# Stepwise mutation of an antibody Fv against a Bacteroidota nucleotidyltransferase

The target was a nucleotidyltransferase from Bacteroidota.

Target sequence (residues cited without a prefix): MISEVQKKVIVEKLYPFNPAMIGIFGSYARNEQTGKSDMDILVEFNKTVNLLDIIGVENALSESLGVKVDLVTSKFVHSYLAPHIKEDFQVIYHAEK

Starting Fv (heavy and light residues prefixed H: and L:, numbered sequentially along each chain): VH: QVQLLESGGKLVKPGGSLRLSCAASGFTFSDYSMIWIRQAPGKGLEWISYISASGAVIIYADSLMGRFTISRDNAKNSLYLQMNSLRTEDTAVYYCARVAEIDVQYFDYSDVDSHWGQGTLVTVSS VL: DIVMTQSPLSLPVTPGEPASISCRSSQSIEYKFGIMYLEWYLQKPGQSPQLLIYLVSNRASGVPDRFSGSGSGTDFTLKISRVEAEDAGVYYCMQNIRGDLTFGGGTKVEIK

The two are predicted to dock like this:
Amino acid sequence: MISEVQKKVIVEKLYPFNPAMIGIFGSYARNEQTGKSDMDILVEFNKTVNLLDIIGVENALSESLGVKVDLVTSKFVHSYLAPHIKEDFQVIYHAEK
Amino acid sequence: QVQLLESGGKLVKPGGSLRLSCAASGFTFSDYSMIWIRQAPGKGLEWISYISASGAVIIYADSLMGRFTISRDNAKNSLYLQMNSLRTEDTAVYYCARVAEIDVQYFDYSDVDSHWGQGTLVTVSS
Amino acid sequence: DIVMTQSPLSLPVTPGEPASISCRSSQSIEYKFGIMYLEWYLQKPGQSPQLLIYLVSNRASGVPDRFSGSGSGTDFTLKISRVEAEDAGVYYCMQNIRGDLTFGGGTKVEIK
């Protein structure tokens, strides 16, 4: 489970890249996180996002939240994680149309 | 025609400051990430810093953090490098470059051509 | 920090002969799902660097078929099947996976 402060930080750091959707999955979504757990965040973008942008945001989030953040950004990963993401997934942001 | 033109390189004394500029044309500057790279005389390439299209992500080489500041003005199609506390080791040709864009969601380059300016020489000497 | 080590530092080559340049990283540069953002650049005399190869093995636009890239993990190779006079210059490998960009030290290819 993540706090409202944590949600705000996540949305603020990603907002400059115009995300379509941001969600949490994995142990934090199941409230099963430990002190070693990564925070798994899925983000979908409407436009091209460069590798260094993603790595930079991932590092900034990890520093701000005090946990290792694993930012998943590609629909490519959907085929490998789709069953688990669907069951655990918690949406924290949707872009309006 | 994509063009990048660096300016501002000159002779400065150790401890001094200098601001480099990079004027961009021939593309939508605000859509692209930019980098500064330098090359000391007779030496290899050294990356200095990166700035995302919006300026939301800025990354510096560890050895240069705290002395150099990258910035951009998208309304003026310009990239900047503020260099402070200059040392003789900072003597180099400084290049601005447009980063080749890789869409990590699809593993496909949206633009595979990287574009570099001609460079501007900074000399730090007593 | 990742160190990119190139060999040889200097490579004299007779026109028409093959050339091979090695790049070794101090750590694996494998990103998520096996992706490696490893690039090769050529800086011809008096010119700015130009991109030759991206994603280990893909040729950039306009790069002749005689250039090929390969490798995985920590060991990468650029090959030129038949060197031409215009291929003279300094070749650099580069990675950008660890939150920064790191160039190799360069390999100077000289045509003899």

All structures and outcomes described here were computed, and none was measured experimentally.

## Step 1. Position L:37

The starting design, the first incumbent, was mutated from Y to V at position L:37 in CDR-L1, where the tyrosine lay against the target's helical residue L51. Following this mutation, the complex showed essentially unchanged predicted binding, and the incumbent was retained. The shorter valine only grazed L51, suggesting that this aromatic contact was dispensable while other binder residues covered the leucine.

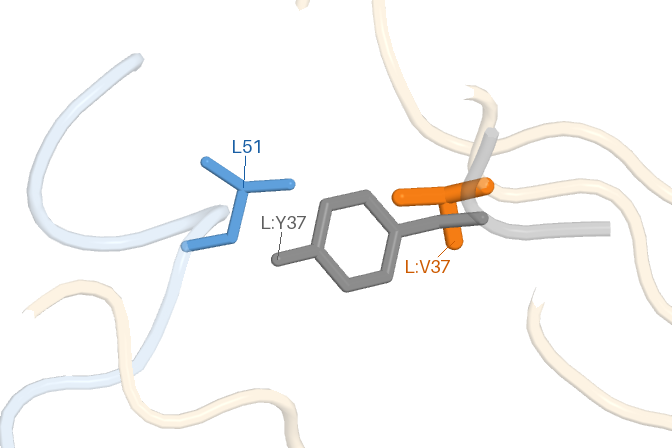
Y to V at position L:37 beside L51, with the old side chain in gray, the new one in orange and the target residue in blue. The close-ups each come from a single predicted structure, whose polar contacts are dashed; some don't hold up in repeat predictions, and the text doesn't count them.

## Step 2. Position H:54

The mutation was S to N at position H:54 in CDR-H2, where the serine scarcely reached P16 in a target loop. The predicted effect on affinity was beneficial, and the variant became the incumbent. H:N54 hydrogen-bonded to the P16 backbone and rested against F17, while L:I35 gained contact with F76. The longer amide side chain probably bridged a gap that the serine hydroxyl could not.

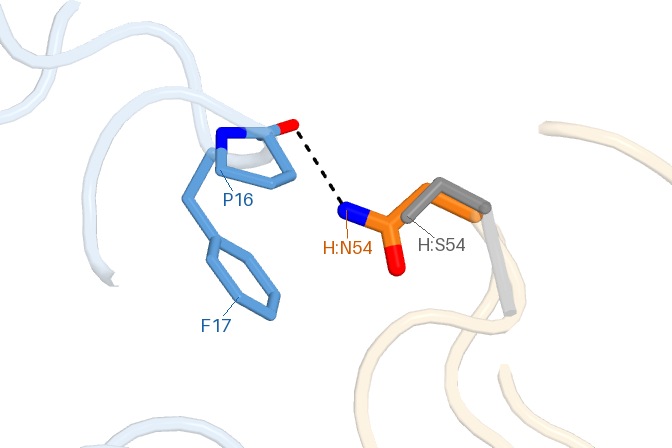
S to N at position H:54, with target residues P16 and F17.

## Step 3. Positions H:103 and H:105

CDR-H3 received D to T at position H:103 and Q to E at position H:105. The aspartate had contacted T48, and the glutamine T73 and K75. The modelled interface after these mutations was plausibly less stable, and both were discarded. H:T103 kept T48 and the H:A100 backbone gained a hydrogen bond to N50, but H:E105 retained only K75. Placing an acid near that lysine apparently did not compensate, although neither mutation was tested alone.

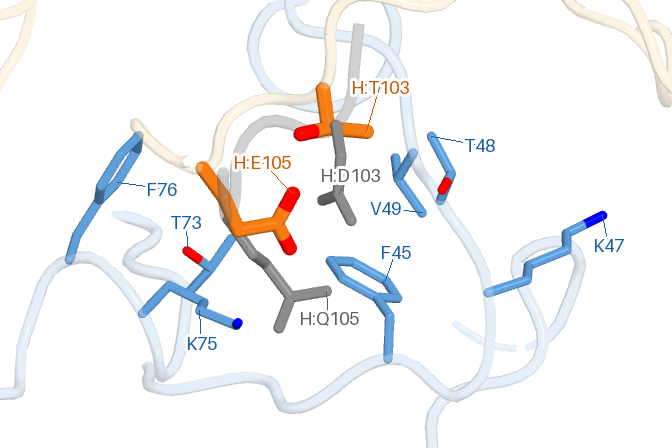
D to T at position H:103 and Q to E at position H:105, with target residues including T48, T73 and K75.

## Step 4. Position H:104

The mutation was V to I at position H:104 in CDR-H3. The valine sat among N50, L51, I54 and F76 and shared a backbone hydrogen bond with V49. The mutation was evaluated for its effect on binding, and the prediction was neutral, so valine stayed. Isoleucine contacted V49, L51 and F76 without the backbone bond, and L:F33 reached L81. These gains and losses may have offset one another.

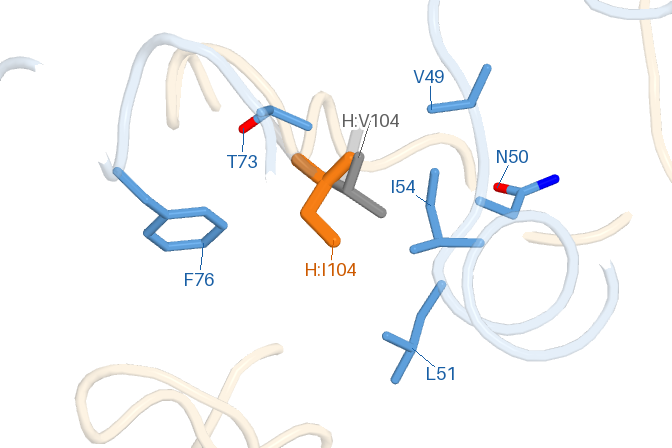
V to I at position H:104, with target residues including V49, L51, I54 and F76.

## Step 5. Positions H:50 and L:101

Y to E at position H:50 in CDR-H2 was combined with L to W at position L:101 in CDR-L3. Both original residues lay against L52, and the tyrosine also hydrogen-bonded to D53. In terms of predicted binding, the pair was a large step backward from the incumbent and was rejected. The variant could not be placed reliably on the target. Repulsion between glutamate and D53, or crowding of L52 by tryptophan, were possible but unseparated causes.

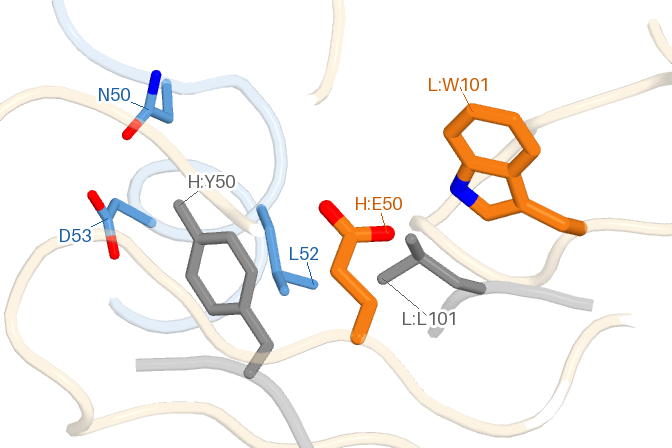
Y to E at position H:50 and L to W at position L:101, with target residues N50, L52 and D53.

## Step 6. Position L:100

The mutation was D to N at position L:100 in CDR-L3, where the aspartate made marginal contact with L52. Following this mutation, the complex showed about the same predicted binding, and the incumbent stood. The asparagine had no persistent target contact, while L:F33 again reached L81. The negative charge at this peripheral site seemed to matter little.

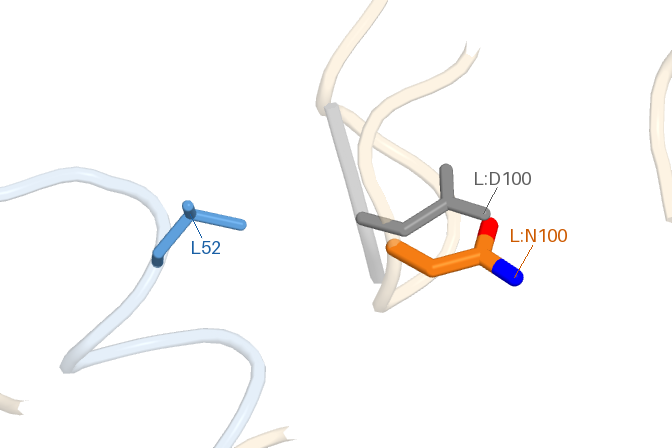
D to N at position L:100, with target residue L52.

## Step 7. Positions L:31 and L:35

CDR-L1 received Y to L at position L:31 and I to F at position L:35, whose original residues contacted L51 and F76, respectively. The predicted effect on affinity was strongly detrimental, and neither was kept.

L:L31 met I55 instead of L51, and L:F35 touched both L51 and F76. H:E101 gained contact with N50, and H:I102 gained packing and a backbone hydrogen bond with L51. However, H:I59 lost L52, H:Y106 lost K75 and L:Y37 lost L51. Relocating aromatic bulk within the loop may have disturbed the fit of both chains.

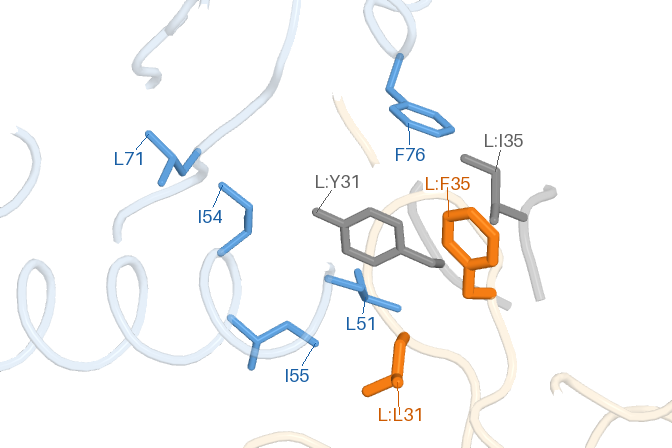
Y to L at position L:31 and I to F at position L:35, with target residues including L51, I55 and F76.

## Step 8. Positions H:106 and L:96

Y to R at position H:106 in CDR-H3 accompanied N to Y at position L:96 in CDR-L3. H:Y106 had rested on K75, and L:N96 had brushed L51 and L52. The modelled interface afterward was plausibly as stable as before, and the pair was not adopted. H:R106 hydrogen-bonded to K75 through its own backbone. L:Y96 settled against L52 as H:I59 and L:L101 lost it, which suggested an exchange of contacts without net gain.

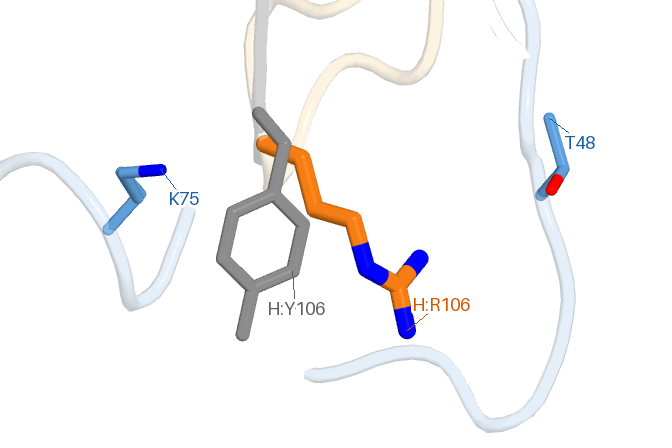
Y to R at position H:106, with target residues T48 and K75.

## Step 9. Positions H:52 and L:100

The mutations were S to N at position H:52 in CDR-H2 and D to Y at position L:100. The serine had lightly touched F17 and D53, and the aspartate L52. The pair was evaluated for its effect on binding, and the prediction was unfavorable, leaving the incumbent in place. H:N52 pressed against D53, and both H:N54 and H:A56 lost F17, whereas L:Y100 remained marginal. Disturbance of CDR-H2 was the likelier cause, though it was not isolated.

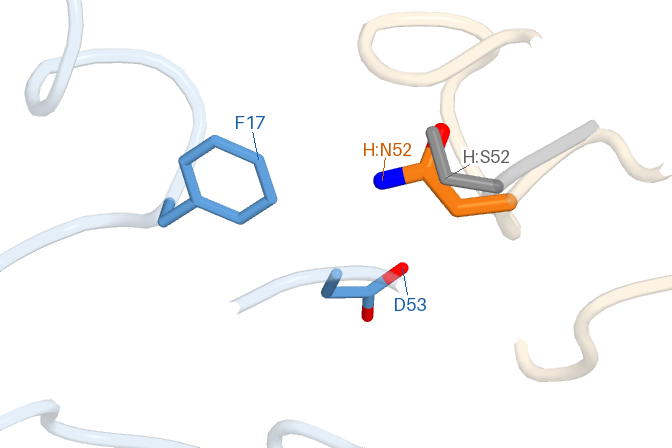
S to N at position H:52, with target residues F17 and D53.

## Step 10. Positions H:33 and L:33

S to N at position H:33 in CDR-H1 was paired with F to K at position L:33 in CDR-L1. The serine had hydrogen-bonded to N50, and the phenylalanine had lain against F76. In terms of predicted binding, the variant fell far behind the incumbent and was dropped. No dependable binding geometry emerged. Placing a charged lysine against hydrophobic F76 was a plausible cause, but the asparagine may also have contributed.

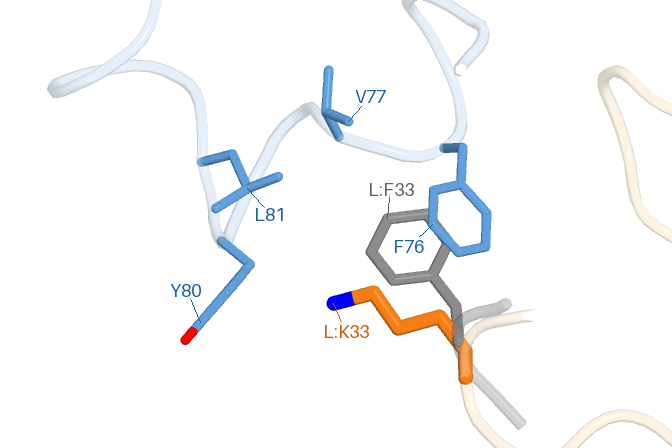
F to K at position L:33, with target residues F76, V77, Y80 and L81.

## Step 11. Positions H:109 and L:99

This step introduced Y to W at position H:109 in CDR-H3 and G to Y at position L:99 in CDR-L3. H:Y109 had no consistent target contact, and L:G99 only skimmed L52 and I55. Following these mutations, the complex showed impaired predicted binding, and neither was carried forward. H:W109 likewise found no stable partner, while L:Y99 reached N59. The contacts did not explain the decline.

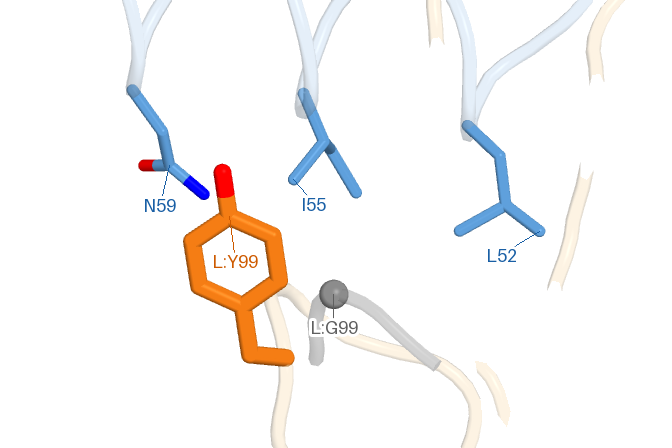
G to Y at position L:99, with target residues L52, I55 and N59.

## Step 12. Position H:33

The mutation S to D at position H:33 replaced the hydroxyl group of the serine that hydrogen-bonded to N50. No appreciable effect on affinity was predicted, and serine was retained. The aspartate also hydrogen-bonded to N50 and packed against it, and L:F33 gained H78 and L81. The new carboxylate lay close to D53, however, and repulsion may have cancelled these gains.

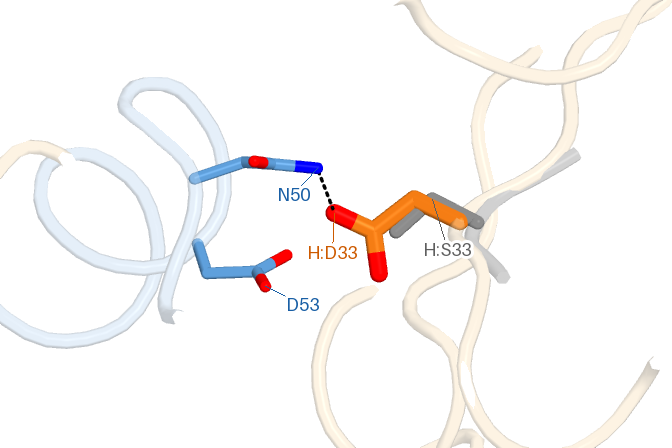
S to D at position H:33, with target residues N50 and D53.

## Step 13. Positions H:50 and L:37

The mutations were Y to L at position H:50 and Y to L at position L:37. H:Y50 had contacted L52 and hydrogen-bonded to D53, while L:Y37 had contacted L51. The modelled interface after this pair was plausibly far less stable, and the incumbent was kept. The bound arrangement was too uncertain to assign contacts. Since L:37 had tolerated valine, and both variants lacking H:Y50 fared very poorly, loss of the heavy-chain ring and hydroxyl was the stronger suspect.

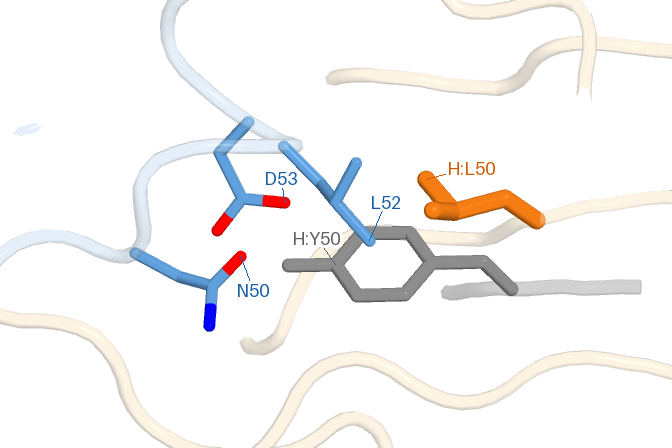
Y to L at position H:50, with target residues N50, L52 and D53.

## Step 14. Position H:105

The mutation was Q to L at position H:105, where the glutamine contacted T73 and K75. It was evaluated for its effect on binding, and the computed call was unfavorable, so glutamine stayed. The leucine lay against F76 instead, and L:F33 gained L81. As in step 3, contact with T73 disappeared, consistent with this partly polar site preferring a neutral amide.

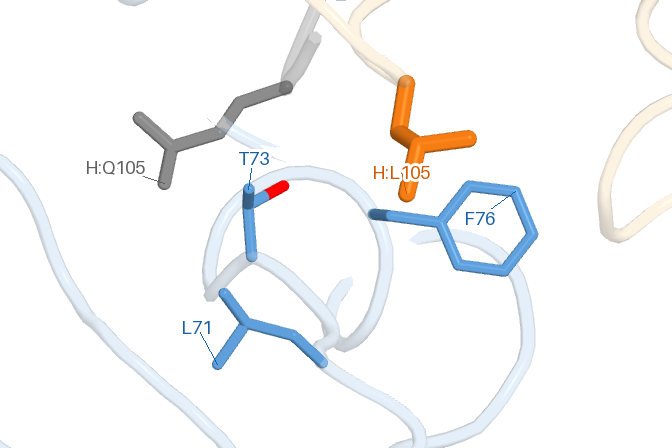
Q to L at position H:105, with the old binder superposed on the new pose and target residues L71, T73 and F76.

## Step 15. Positions H:111 and L:96

D to N at position H:111 in CDR-H3 was combined with N to A at position L:96. The aspartate had no sustained target contact, and L:N96 lay just within reach of L51 and L52. In terms of predicted binding, the variant was an improvement over the incumbent and replaced it.

H:N111 still lacked a regular target partner, and L:A96 only brushed L52 and I55. Elsewhere, H:I102 gained packing and a backbone-to-backbone hydrogen bond with L51, and H:D103 bonded to the V49 backbone. H:I59 and L:L101 lost L52, and H:Y106 lost K75. The benefit was probably indirect, through a reseating of CDR-H3, and could not be assigned to either mutation.

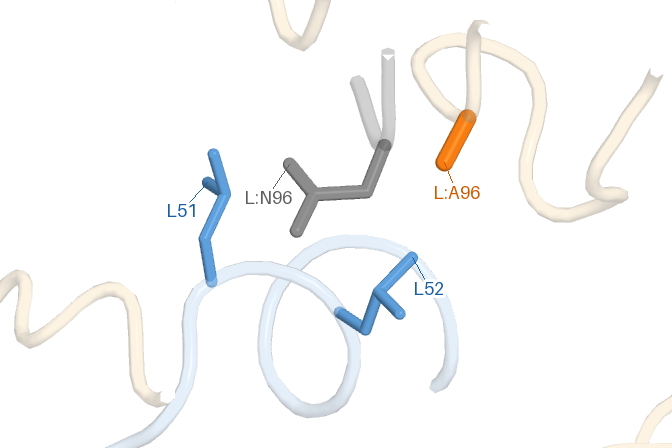
N to A at position L:96, with target residues L51 and L52.

## Step 16. Position H:104

V to I at position H:104 was repeated on the new incumbent. Here the valine contacted L51 and F76, and its backbone hydrogen-bonded to T73 and the V49 backbone. Following the mutation, the complex showed impaired predicted binding, and valine was retained.

Isoleucine kept both hydrophobic contacts but neither hydrogen bond. H:D103 switched its bond from V49 to T48, H:Q105 lost K47, and H:Y106 lost a bond to the N46 backbone. The extra methylene, tolerated in step 4, may have been too bulky for the reseated loop.

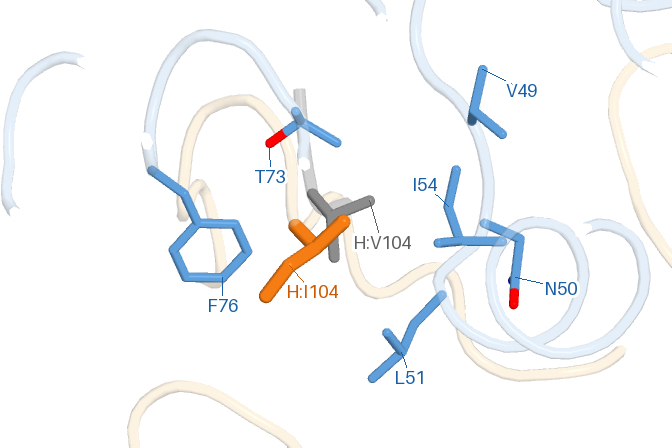
V to I at position H:104, with target residues including V49, L51, T73 and F76.

## Step 17. Positions H:33 and H:101

The mutations were S to A at position H:33 and E to Q at position H:101 in CDR-H3. In this incumbent both residues only grazed N50, and the serine also grazed D53. Essentially no effect on affinity was predicted, and the incumbent stood. Both replacements remained marginal to N50, while the backbones of H:I102 and L:R98 gained hydrogen bonds to N50 and N59, respectively. Neither original side chain appeared essential here.

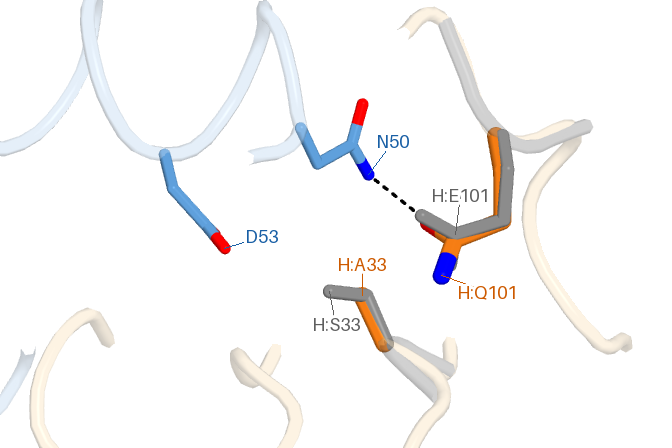
S to A at position H:33 and E to Q at position H:101, with target residues N50 and D53.

## Final design and target preferences

The best design arose in step 15 and carried S to N at position H:54, D to N at position H:111 and N to A at position L:96. It was predicted to bind far better than the starting Fv, with moderate confidence in the modelled interface.

Final sequence: VH: QVQLLESGGKLVKPGGSLRLSCAASGFTFSDYSMIWIRQAPGKGLEWISYISANGAVIIYADSLMGRFTISRDNAKNSLYLQMNSLRTEDTAVYYCARVAEIDVQYFDYSNVDSHWGQGTLVTVSS VL: DIVMTQSPLSLPVTPGEPASISCRSSQSIEYKFGIMYLEWYLQKPGQSPQLLIYLVSNRASGVPDRFSGSGSGTDFTLKISRVEAEDAGVYYCMQAIRGDLTFGGGTKVEIK

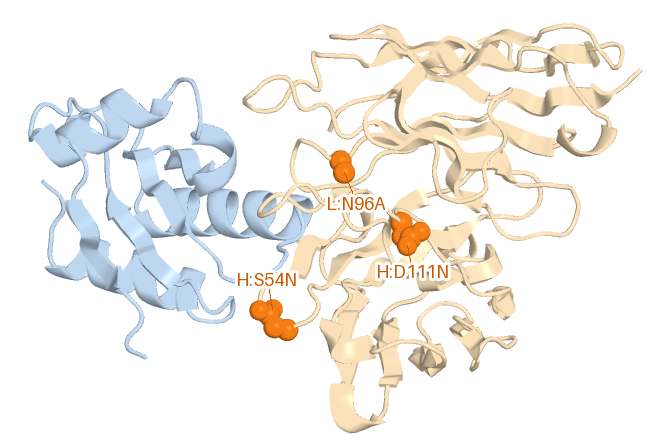
The final complex, with the target in pale blue, the binder in pale orange and side chains that differ from the start as orange spheres.

The predictions favored hydrophobic and aromatic cover for the target's L51, L52, I55 and F76. In the final model, H:I102, H:V104 and L:Y31 gathered around L51, while H:V104, H:F107, L:F33 and L:I35 surrounded F76. Tyrosine suited sites where this surface met an acid: H:Y50 covered L52 and bonded to D53, and L:Y31 covered I55 and bonded to E58. L:K32 formed salt bridges with E58 and D70, although it was never varied.

Along the target's loops, the predictions favored polar groups able to reach the backbone, as H:N54 did at P16, H:Q105 at F45, H:Y106 at N46 and H:D103 at V49. They also favored the compact valine at H:104, and alanine at L:96 together with asparagine at H:111. H:33, L:37 and L:100 each tolerated at least one substitution without gain.

The predictions disfavored leucine at H:105 and, in the final background, isoleucine at H:104. With less certainty, because the mutations came in pairs, they argued against replacing H:Y50, putting lysine at L:33, moving the aromatic ring from L:31 to L:35, or enlarging H:S52 beside the F17 contacts.